The target is stringent starvation protein B from Sutterella.

Target sequence: MTQPLRSIRAKLIESVREYCAEHFLRPYIWVDVDDACLVPFEYVTEGMIILDVDDEAVRGLELTDELLTFEARFGDSVEPMQVVVPLNRIVHAAPAETPEEGASFMVKPTHPDLRAEILGEEKPAETVSAPQPHRPMRIK

Starting nanobody (VHH), numbered sequentially rather than by an antibody scheme: QLQLVESGGGLVQAGGSMRLSCAASGTIIFYFMGWHRQAPGKQRELVAKIWQYRTEYDDSVKGRFTISRDNTKNTVYLQMNSLKVEDTAVYYCAARSIFDPDEEYWGQGTQVTVSS

Backbone model:
């Protein structure tokens, strides 16, 4: 059972993938890489990576309103790599064969909470006061 | 087949300002756009580049030059402030396709001369 996508960006990317599947085309995405992206960095050129997101090129692809995730092999690697791309970093999706005929998006910053989740970092903490020796209770 | 035409160069005193324009013959939204310069006897070097909102500058011009773009006019600008004699060069507009890194277009250049 798939959850309905609410994001227009997510829906457009899904539509490009569906169009490509119907027409035997390869769905590509163009990603403006930031530090929240988990991608094979040796393939990043001028801050951009191009990824094939065809079901036959990747394994376990999941598209949510915030993320596109999958596993794929790159170059000579024997082991598949987990790829994680925040949707805000996807600037274009199109068939590889006709790349100008797709959906384009303005790049947006990755939200700090999402970045922390992707990288396994603690979320930014609320400001806390140092404990004071004479106060019996501090909330925070 | 994107054609790029630079304008706005000329002679300016050190400390002065100048704005270069690069008019493209078609949409620029699918290109990394940039300005390069070539001083006499030197290799051409990147000055500034822009992709969507992200800008990058050579250290020698950081804080003095500003690259910007107007996608509705298919035009890229280079605002040059606090000009130095060392900024004297031919300035070239360049475009590289986000779809094909081998697809690259160049203007014919505009001369900027900074006198002391």
């Amino acid at each position: 059972m798939t959850q309905p996508l609410r994001s227009i960006r997510a829906k457009l990317i899904e539509s490009v993938r569906e169009y490509c599947a119907e027409h035997f085309l390869r769905p590509y995405i163009w990603v403006d890489v930031d530090d929240a992206c988990l991608v094979p960095f040796e393939y990043v050129t001028e801050g951009m990576i191009i990824l094939d997101v065809d079901d036959e090129a990747v394994r376990g692809l999941e598209l949510t309103d915030e993320l596109l995730t999958f596993e794929a092999r790159f170059g000579d690697s024997v082991e598949p790599m987990q790829v994680v791309v925040p949707l805000n970093r996807i600037v274009h999706a199109a068939p590889a064969e006709t790349p100008e005929e797709g959906a384009s998006f303005m790049v947006k910053p990755t939200h700090p909470d999402l970045r922390a989740e992707i990288l396994g970092e603690e979320k930014p903490a609320e400001t806390v006061s140092a404990p004071q020796p004479h106060r019996p209770m501090r909330i925070k | 087949q994107l054609q790029l035409v630079e304008s706005g160069g000329g002679l300016v005193q050190a400390g002065g300002s100048m704005r270069l324009s690069c008019a493209a013959s078609g949409t620029i939204i699918f290109y990394f756009m940039g300005w390069h310069r070539q001083a006499p006897g030197k290799q051409r070097e990147l000055v500034a580049k822009i992709w969507q909102y992200r800008t990058e500058y050579d250290d020698s011009v950081k804080g003095r030059f500003t690259i910007s773009r107007d996608n509705t006019k298919n035009t890229v600008y280079l605002q040059m402030n606090s000009l130095k004699v060392e900024d004297t060069a031919v300035y070239y507009c360049a475009a590289r396709s986000i779809f094909d890194p081998d697809e690259e277009y160049w203007g014919q250049g505009t001369q900027v001369t900074v006198s002391s």

Every structure and binding outcome here comes from prediction, and none has been measured.

## Step 1: R54K

R54, in the binder's CDR2, forms a salt bridge with target D32 and sits near the like charge of target R89. R54K leaves predicted affinity about the same, so the starting design remains the template for the next step.

K54 keeps the salt bridge and is no longer close to R89. Either positively charged side chain appears able to serve D32, and moving away from R89 brings no evident benefit.

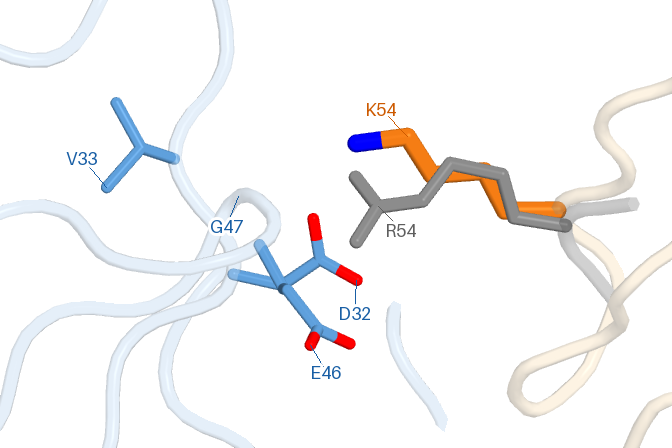
R54K beside target D32, V33, E46 and G47, with the old side chain in gray, the new one in orange and target residues in blue. Dashes in these pictures mark polar contacts in a single prediction; the text follows the consensus of the predictions, so the two can differ.

## Step 2: I98Y

In CDR3, binder I98 makes a backbone hydrogen bond with target W30. I98Y is predicted to weaken binding greatly, and the template keeps I98.

The variant cannot be placed on the target with confidence, so its contacts are unknown. A backbone bond does not call for any particular side chain, which suggests that the trouble lies in fitting a large, rigid ring at this spot.

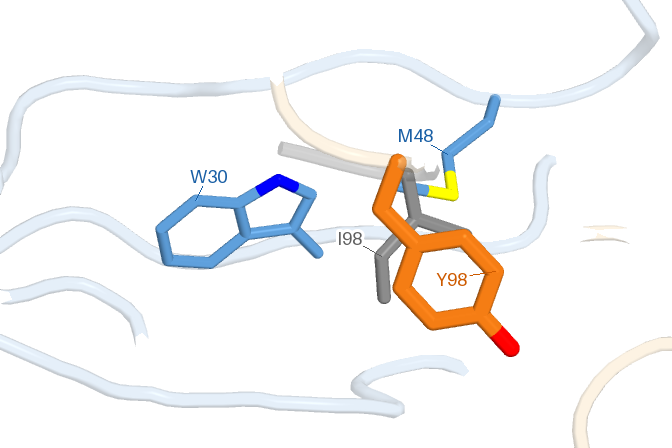
I98Y with target W30 and M48.

## Step 3: W51F

Binder W51, in CDR2, hydrogen bonds to target D32 and rests against target M48 and V91. With W51F, predicted affinity increases, and this variant becomes the template.

F51 gives up the hydrogen bond but keeps the hydrophobic contacts, and binder I98 now also meets target M48. The smaller ring may let the binder settle better against these strand residues, while D32 still has binder R54 as a partner.

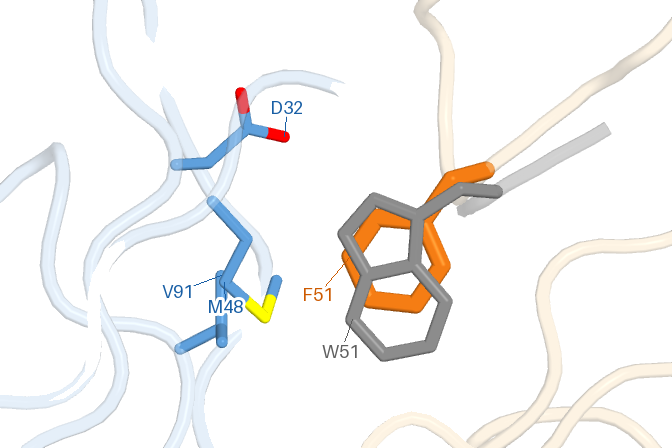
W51F with target D32, M48 and V91.

## Step 4: F51W, R96K and P101R

This step combines F51W in CDR2 with R96K and P101R in CDR3. In the template, F51 lies against target M48 and V91, R96 pairs with target E46, and P101 has no consistent contact. The combination underperforms in silico and is dropped.

W51 regains the hydrogen bond to target D32 and keeps M48, but loses V91. K96 preserves the salt bridge, and R101 touches and hydrogen bonds to target T45. Given step 3, the return of tryptophan is a plausible cause, though the three effects cannot be separated. Added hydrogen bonds do not guarantee a better prediction.

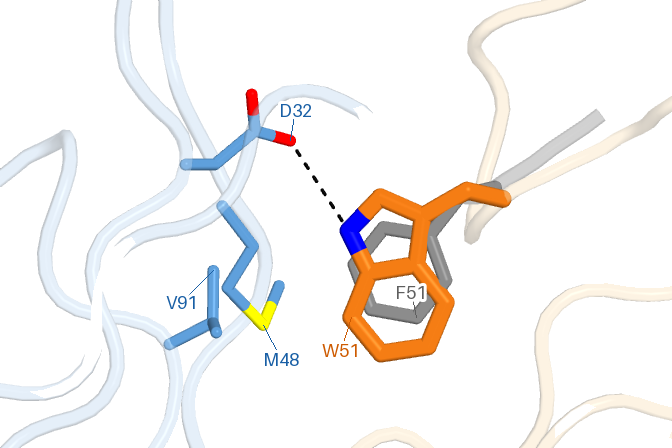
F51W with target D32, M48 and V91.

## Step 5: R54I

R54I puts a branched hydrocarbon in place of the CDR2 arginine that pairs with target D32. Predicted affinity decreases sharply, so R54 stays.

No reliable bound arrangement emerges. Lysine is tolerated here and isoleucine is not, which points to the need for a long, positively charged side chain that can reach the D32 carboxylate.

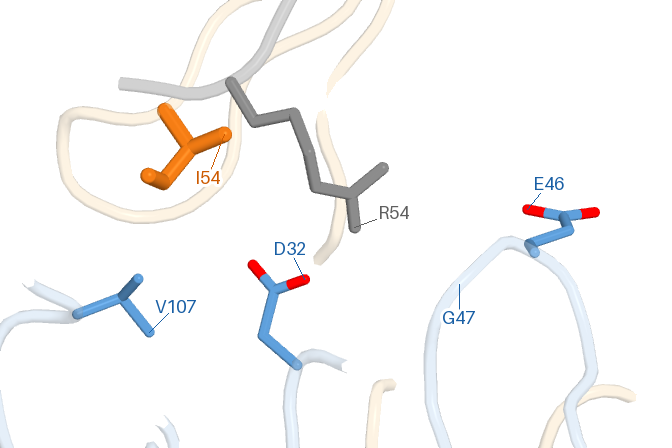
R54I with target D32, E46, G47 and V107.

## Step 6: Q52V

Binder Q52, in CDR2, hydrogen bonds to the backbone of target F105 and V107 and lies against target M106 and V107. The Q52V variant ranks far lower, and the template is unchanged.

The prediction does not settle on a trustworthy complex. Valine is shorter than glutamine and lacks its amide, which can both donate and accept hydrogen bonds, so the substitution probably removes an anchor to the target's main chain.

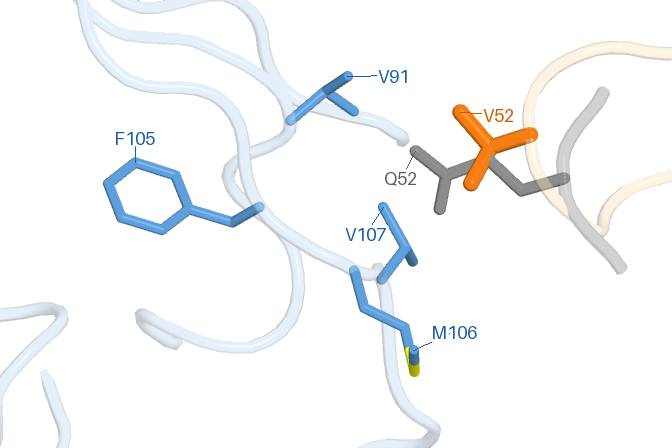
Q52V with target V91, F105, M106 and V107.

## Step 7: I29F

I29, in the binder's CDR1, has no persistent contact with the target. I29F is predicted to strengthen binding and joins F51 in the template.

F29 lies against target S104 and M106. The ring seems to span a gap that isoleucine leaves open, and methionine's flexible, sulfur-containing side chain is generally a good partner for an aromatic face.

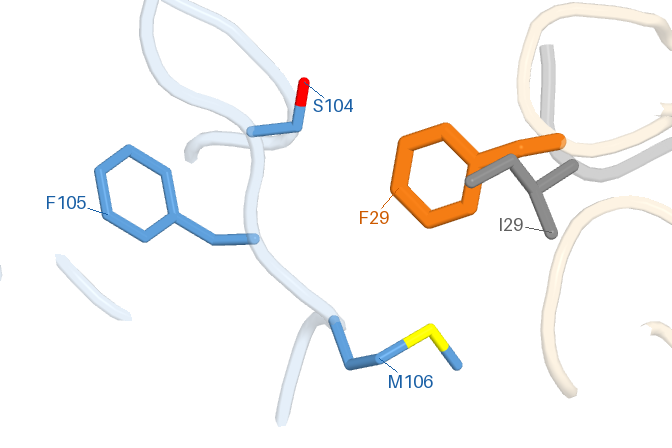
I29F with target S104, F105 and M106.

## Step 8: F32Y

F32Y adds a hydroxyl to a CDR1 ring of the binder that touches target E46 and M48. The variant ranks lower than the template and is set aside.

Y32 still meets E46 but no longer meets M48. The hydroxyl needs room and a polar partner, and accommodating it may draw the ring away from the methionine.

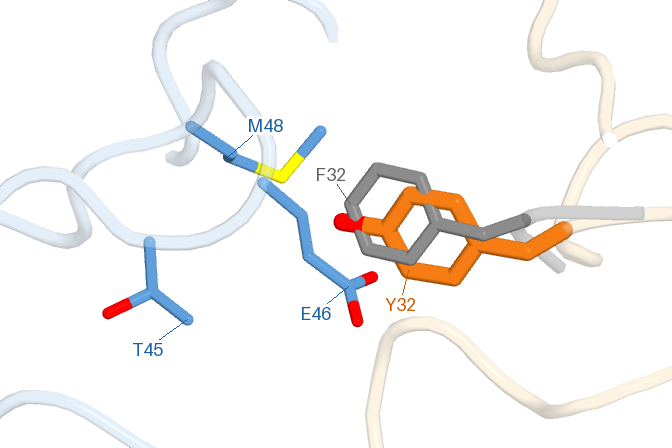
F32Y with target T45, E46 and M48.

## Step 9: F99L

Binder F99, in CDR3, nestles among target W30, H92, P99 and E100. F99L performs about as well as the template in silico, and F99 is retained.

L99 keeps W30 and E100 but loses H92 and P99. Elsewhere, binder F29 gains contact with target V91 and F105, and binder K49 forms a salt bridge with target E46. These gains may offset the smaller side chain, and an aromatic ring does not appear essential at position 99.

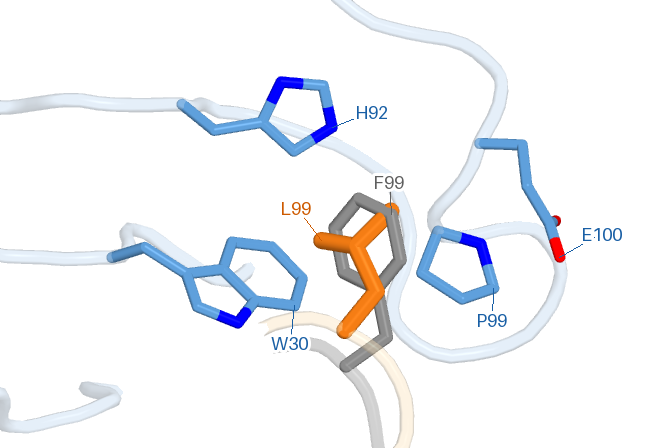
F99L with target W30, H92, P99 and E100.

## Step 10: Y53E, R96K and I98M

Y53E in CDR2 comes together with R96K and I98M in CDR3. Beforehand, Y53 only grazes target V107, R96 pairs with target E46, and I98 touches target W30 and M48 while making its backbone bond with W30. The combination outperforms the template in silico, and all three substitutions are carried forward.

E53 only brushes target M106, and K96 keeps the E46 salt bridge, now joined by binder K49. M98 retains the isoleucine's contacts and extends to target V91 and H92. An unbranched, flexible methionine may follow this surface in a way that tyrosine cannot. That is an attractive explanation, but no variant isolates it, so the gain belongs to the set.

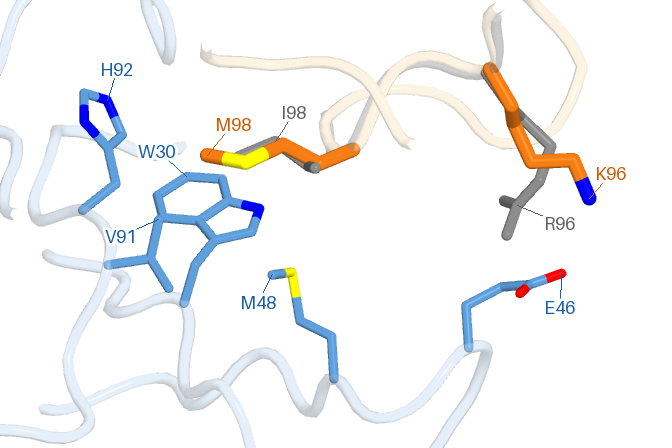
I98M and R96K with target W30, E46, M48, V91 and H92.

## Step 11: F30N, Q52V and F99M

F30N, Q52V and F99M alter one residue in each CDR. In the template, F30 leans on target H92, Q52 holds the backbone of target F105 and V107, and F99 contacts target W30, H92, P99 and E100. Together the substitutions are predicted to weaken binding severely, and none is kept.

The binder's placement is too uncertain to give contacts. Q52V has a similar effect alone in step 6 and could account for this result, so little can be concluded about N30 or M99.

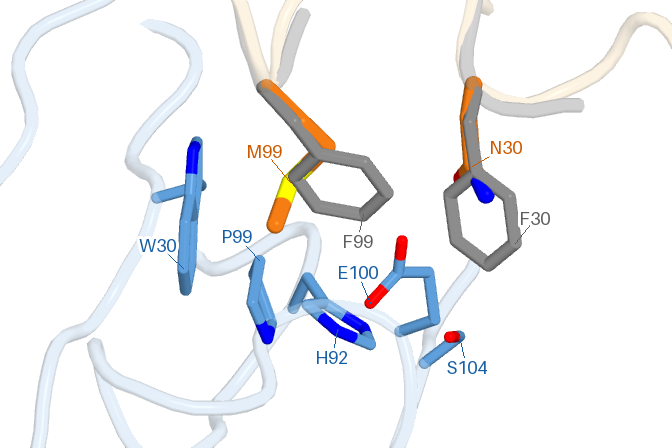
F99M and F30N, with the variant overlaid on the template's pose, beside target W30, H92, P99, E100 and S104.

## Step 12: R54Y, M98Q and F99Y

The substitutions are R54Y in CDR2 and M98Q and F99Y in CDR3. R54 pairs with target D32, hydrogen bonds to the backbone of target E46 and touches target G47. M98 and F99 together cover target W30, H92 and their neighbors. This variant ranks far lower and is discarded.

There is no dependable model of the complex. Losing the charge at position 54 is a likely contributor, in line with step 5. More polar side chains at 98 and 99 may also suit the largely hydrophobic patch poorly, but neither is tested alone.

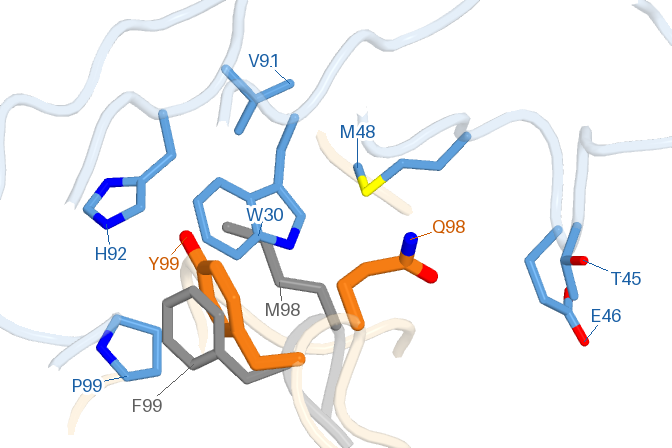
M98Q and F99Y, with the variant overlaid on the template's pose, beside target W30, T45, E46, M48, V91, H92 and P99.

## Step 13: F99R

F99R places a positive charge where the binder's CDR3 ring meets target W30, H92, P99 and E100. Predicted affinity decreases steeply, and the template keeps F99.

The binder shifts, leaving R99 with only a glancing contact to target I50 and no salt bridge to E100. Binder F29 loses target M106, and binder M98 no longer rests against W30. Since leucine is tolerated, this site seems to favor a hydrophobic side chain despite the nearby glutamate.

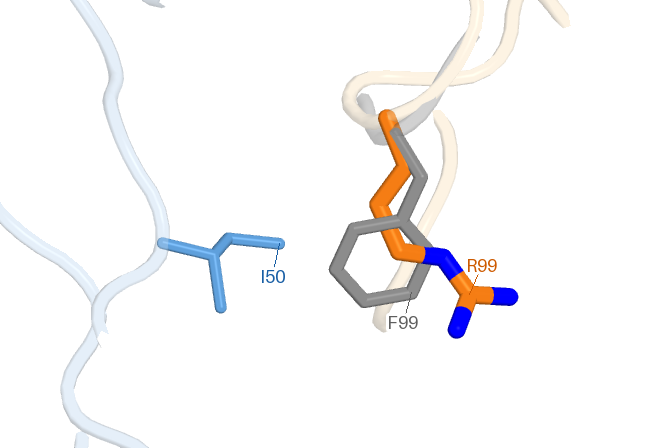
F99R near target I50, with the previous binder overlaid on the new pose.

## Step 14: Q52Y

Q52Y replaces the CDR2 glutamine that bonds to the backbone of target F105 and V107 and touches target M106. It underperforms in silico by a wide margin and is not adopted.

Y52 contacts target V91 and V107 without the backbone bonds, and the binder moves. Binder F29 loses M106 and binder F51 loses V91. Binder R54 trades its bond to the backbone of target E46 for one to target V33, and comes near the like charge of target R89. The bulky ring probably cannot reproduce the amide's geometry and displaces its neighbors.

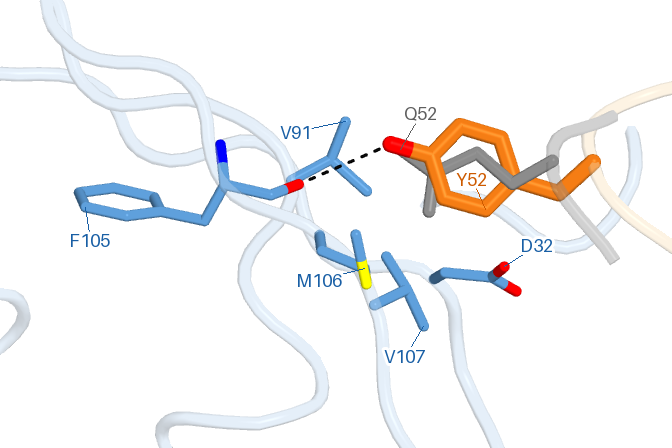
Q52Y with target D32, V91, F105, M106 and V107.

## Step 15: Q52L

Q52L exchanges the same glutamine, with its bonds to the backbone of target F105 and V107, for a nonpolar residue of similar size. Predicted affinity decreases, and Q52 stays.

L52 touches target D32, V91 and V107 in a shifted complex, where binder F29, F32 and F51 lose target M106, M48 and V91, respectively. Leucine's closer resemblance in shape may explain why it costs less than valine or tyrosine. All three lack the amide, which suggests that its hydrogen bonds keep the binder in register.

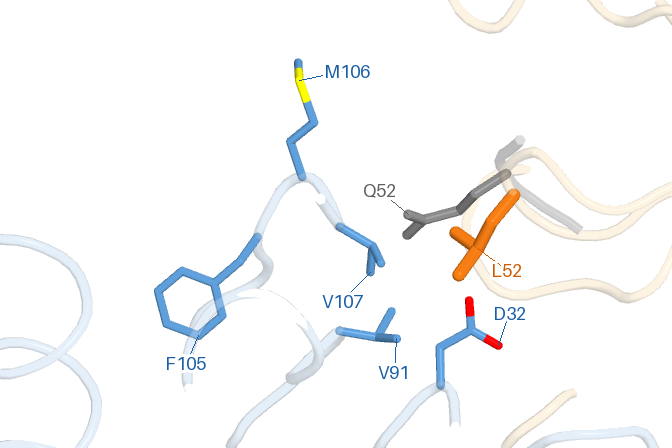
Q52L with target D32, V91, F105, M106 and V107.

## The resulting design

The best design is the template from step 10, carrying I29F, W51F, Y53E, R96K and I98M. It ranks far higher than the starting nanobody, and its interface is predicted with confidence.

Final sequence: QLQLVESGGGLVQAGGSMRLSCAASGTIFFYFMGWHRQAPGKQRELVAKIFQERTEYDDSVKGRFTISRDNTKNTVYLQMNSLKVEDTAVYYCAAKSMFDPDEEYWGQGTQVTVSS

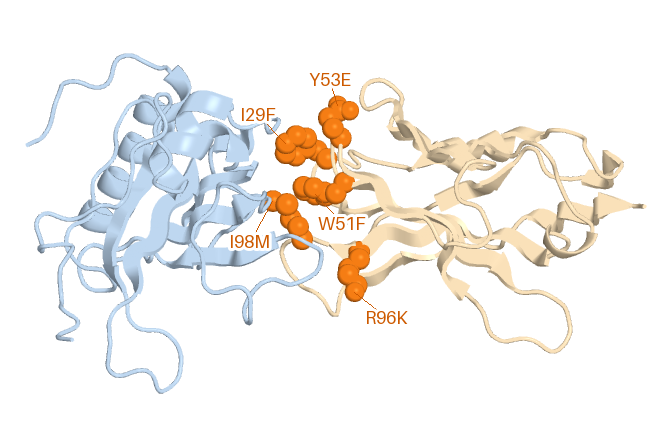
The whole final complex, with the target in pale blue, the binder in pale orange and the side chains that differ from the start as orange spheres.

## What the target favors

The predictions favor hydrophobic coverage of target W30, M48, V91 and H92 by side chains of suitable size. Phenylalanine does better than tryptophan at binder position 51 and better than tyrosine at 32. Position 98 suits isoleucine or methionine, the latter supported only as part of a combination, and position 99 accepts phenylalanine or leucine. Phenylalanine at 29 extends the interface to target S104 and M106. Binder F30 touches target H92, though its contribution is not isolated.

Polar contacts appear to hold this surface in place. The predictions favor glutamine at binder position 52 for the backbone of target F105 and V107, and arginine or lysine at 54 for target D32. Positive residues at binder positions 49 and 96 pair with target E46, while position 53 makes little contact.

For predicted affinity, the changes to avoid are removing the amide at binder position 52, removing the charge at 54, placing tyrosine at 32 or 98, and placing arginine at 99.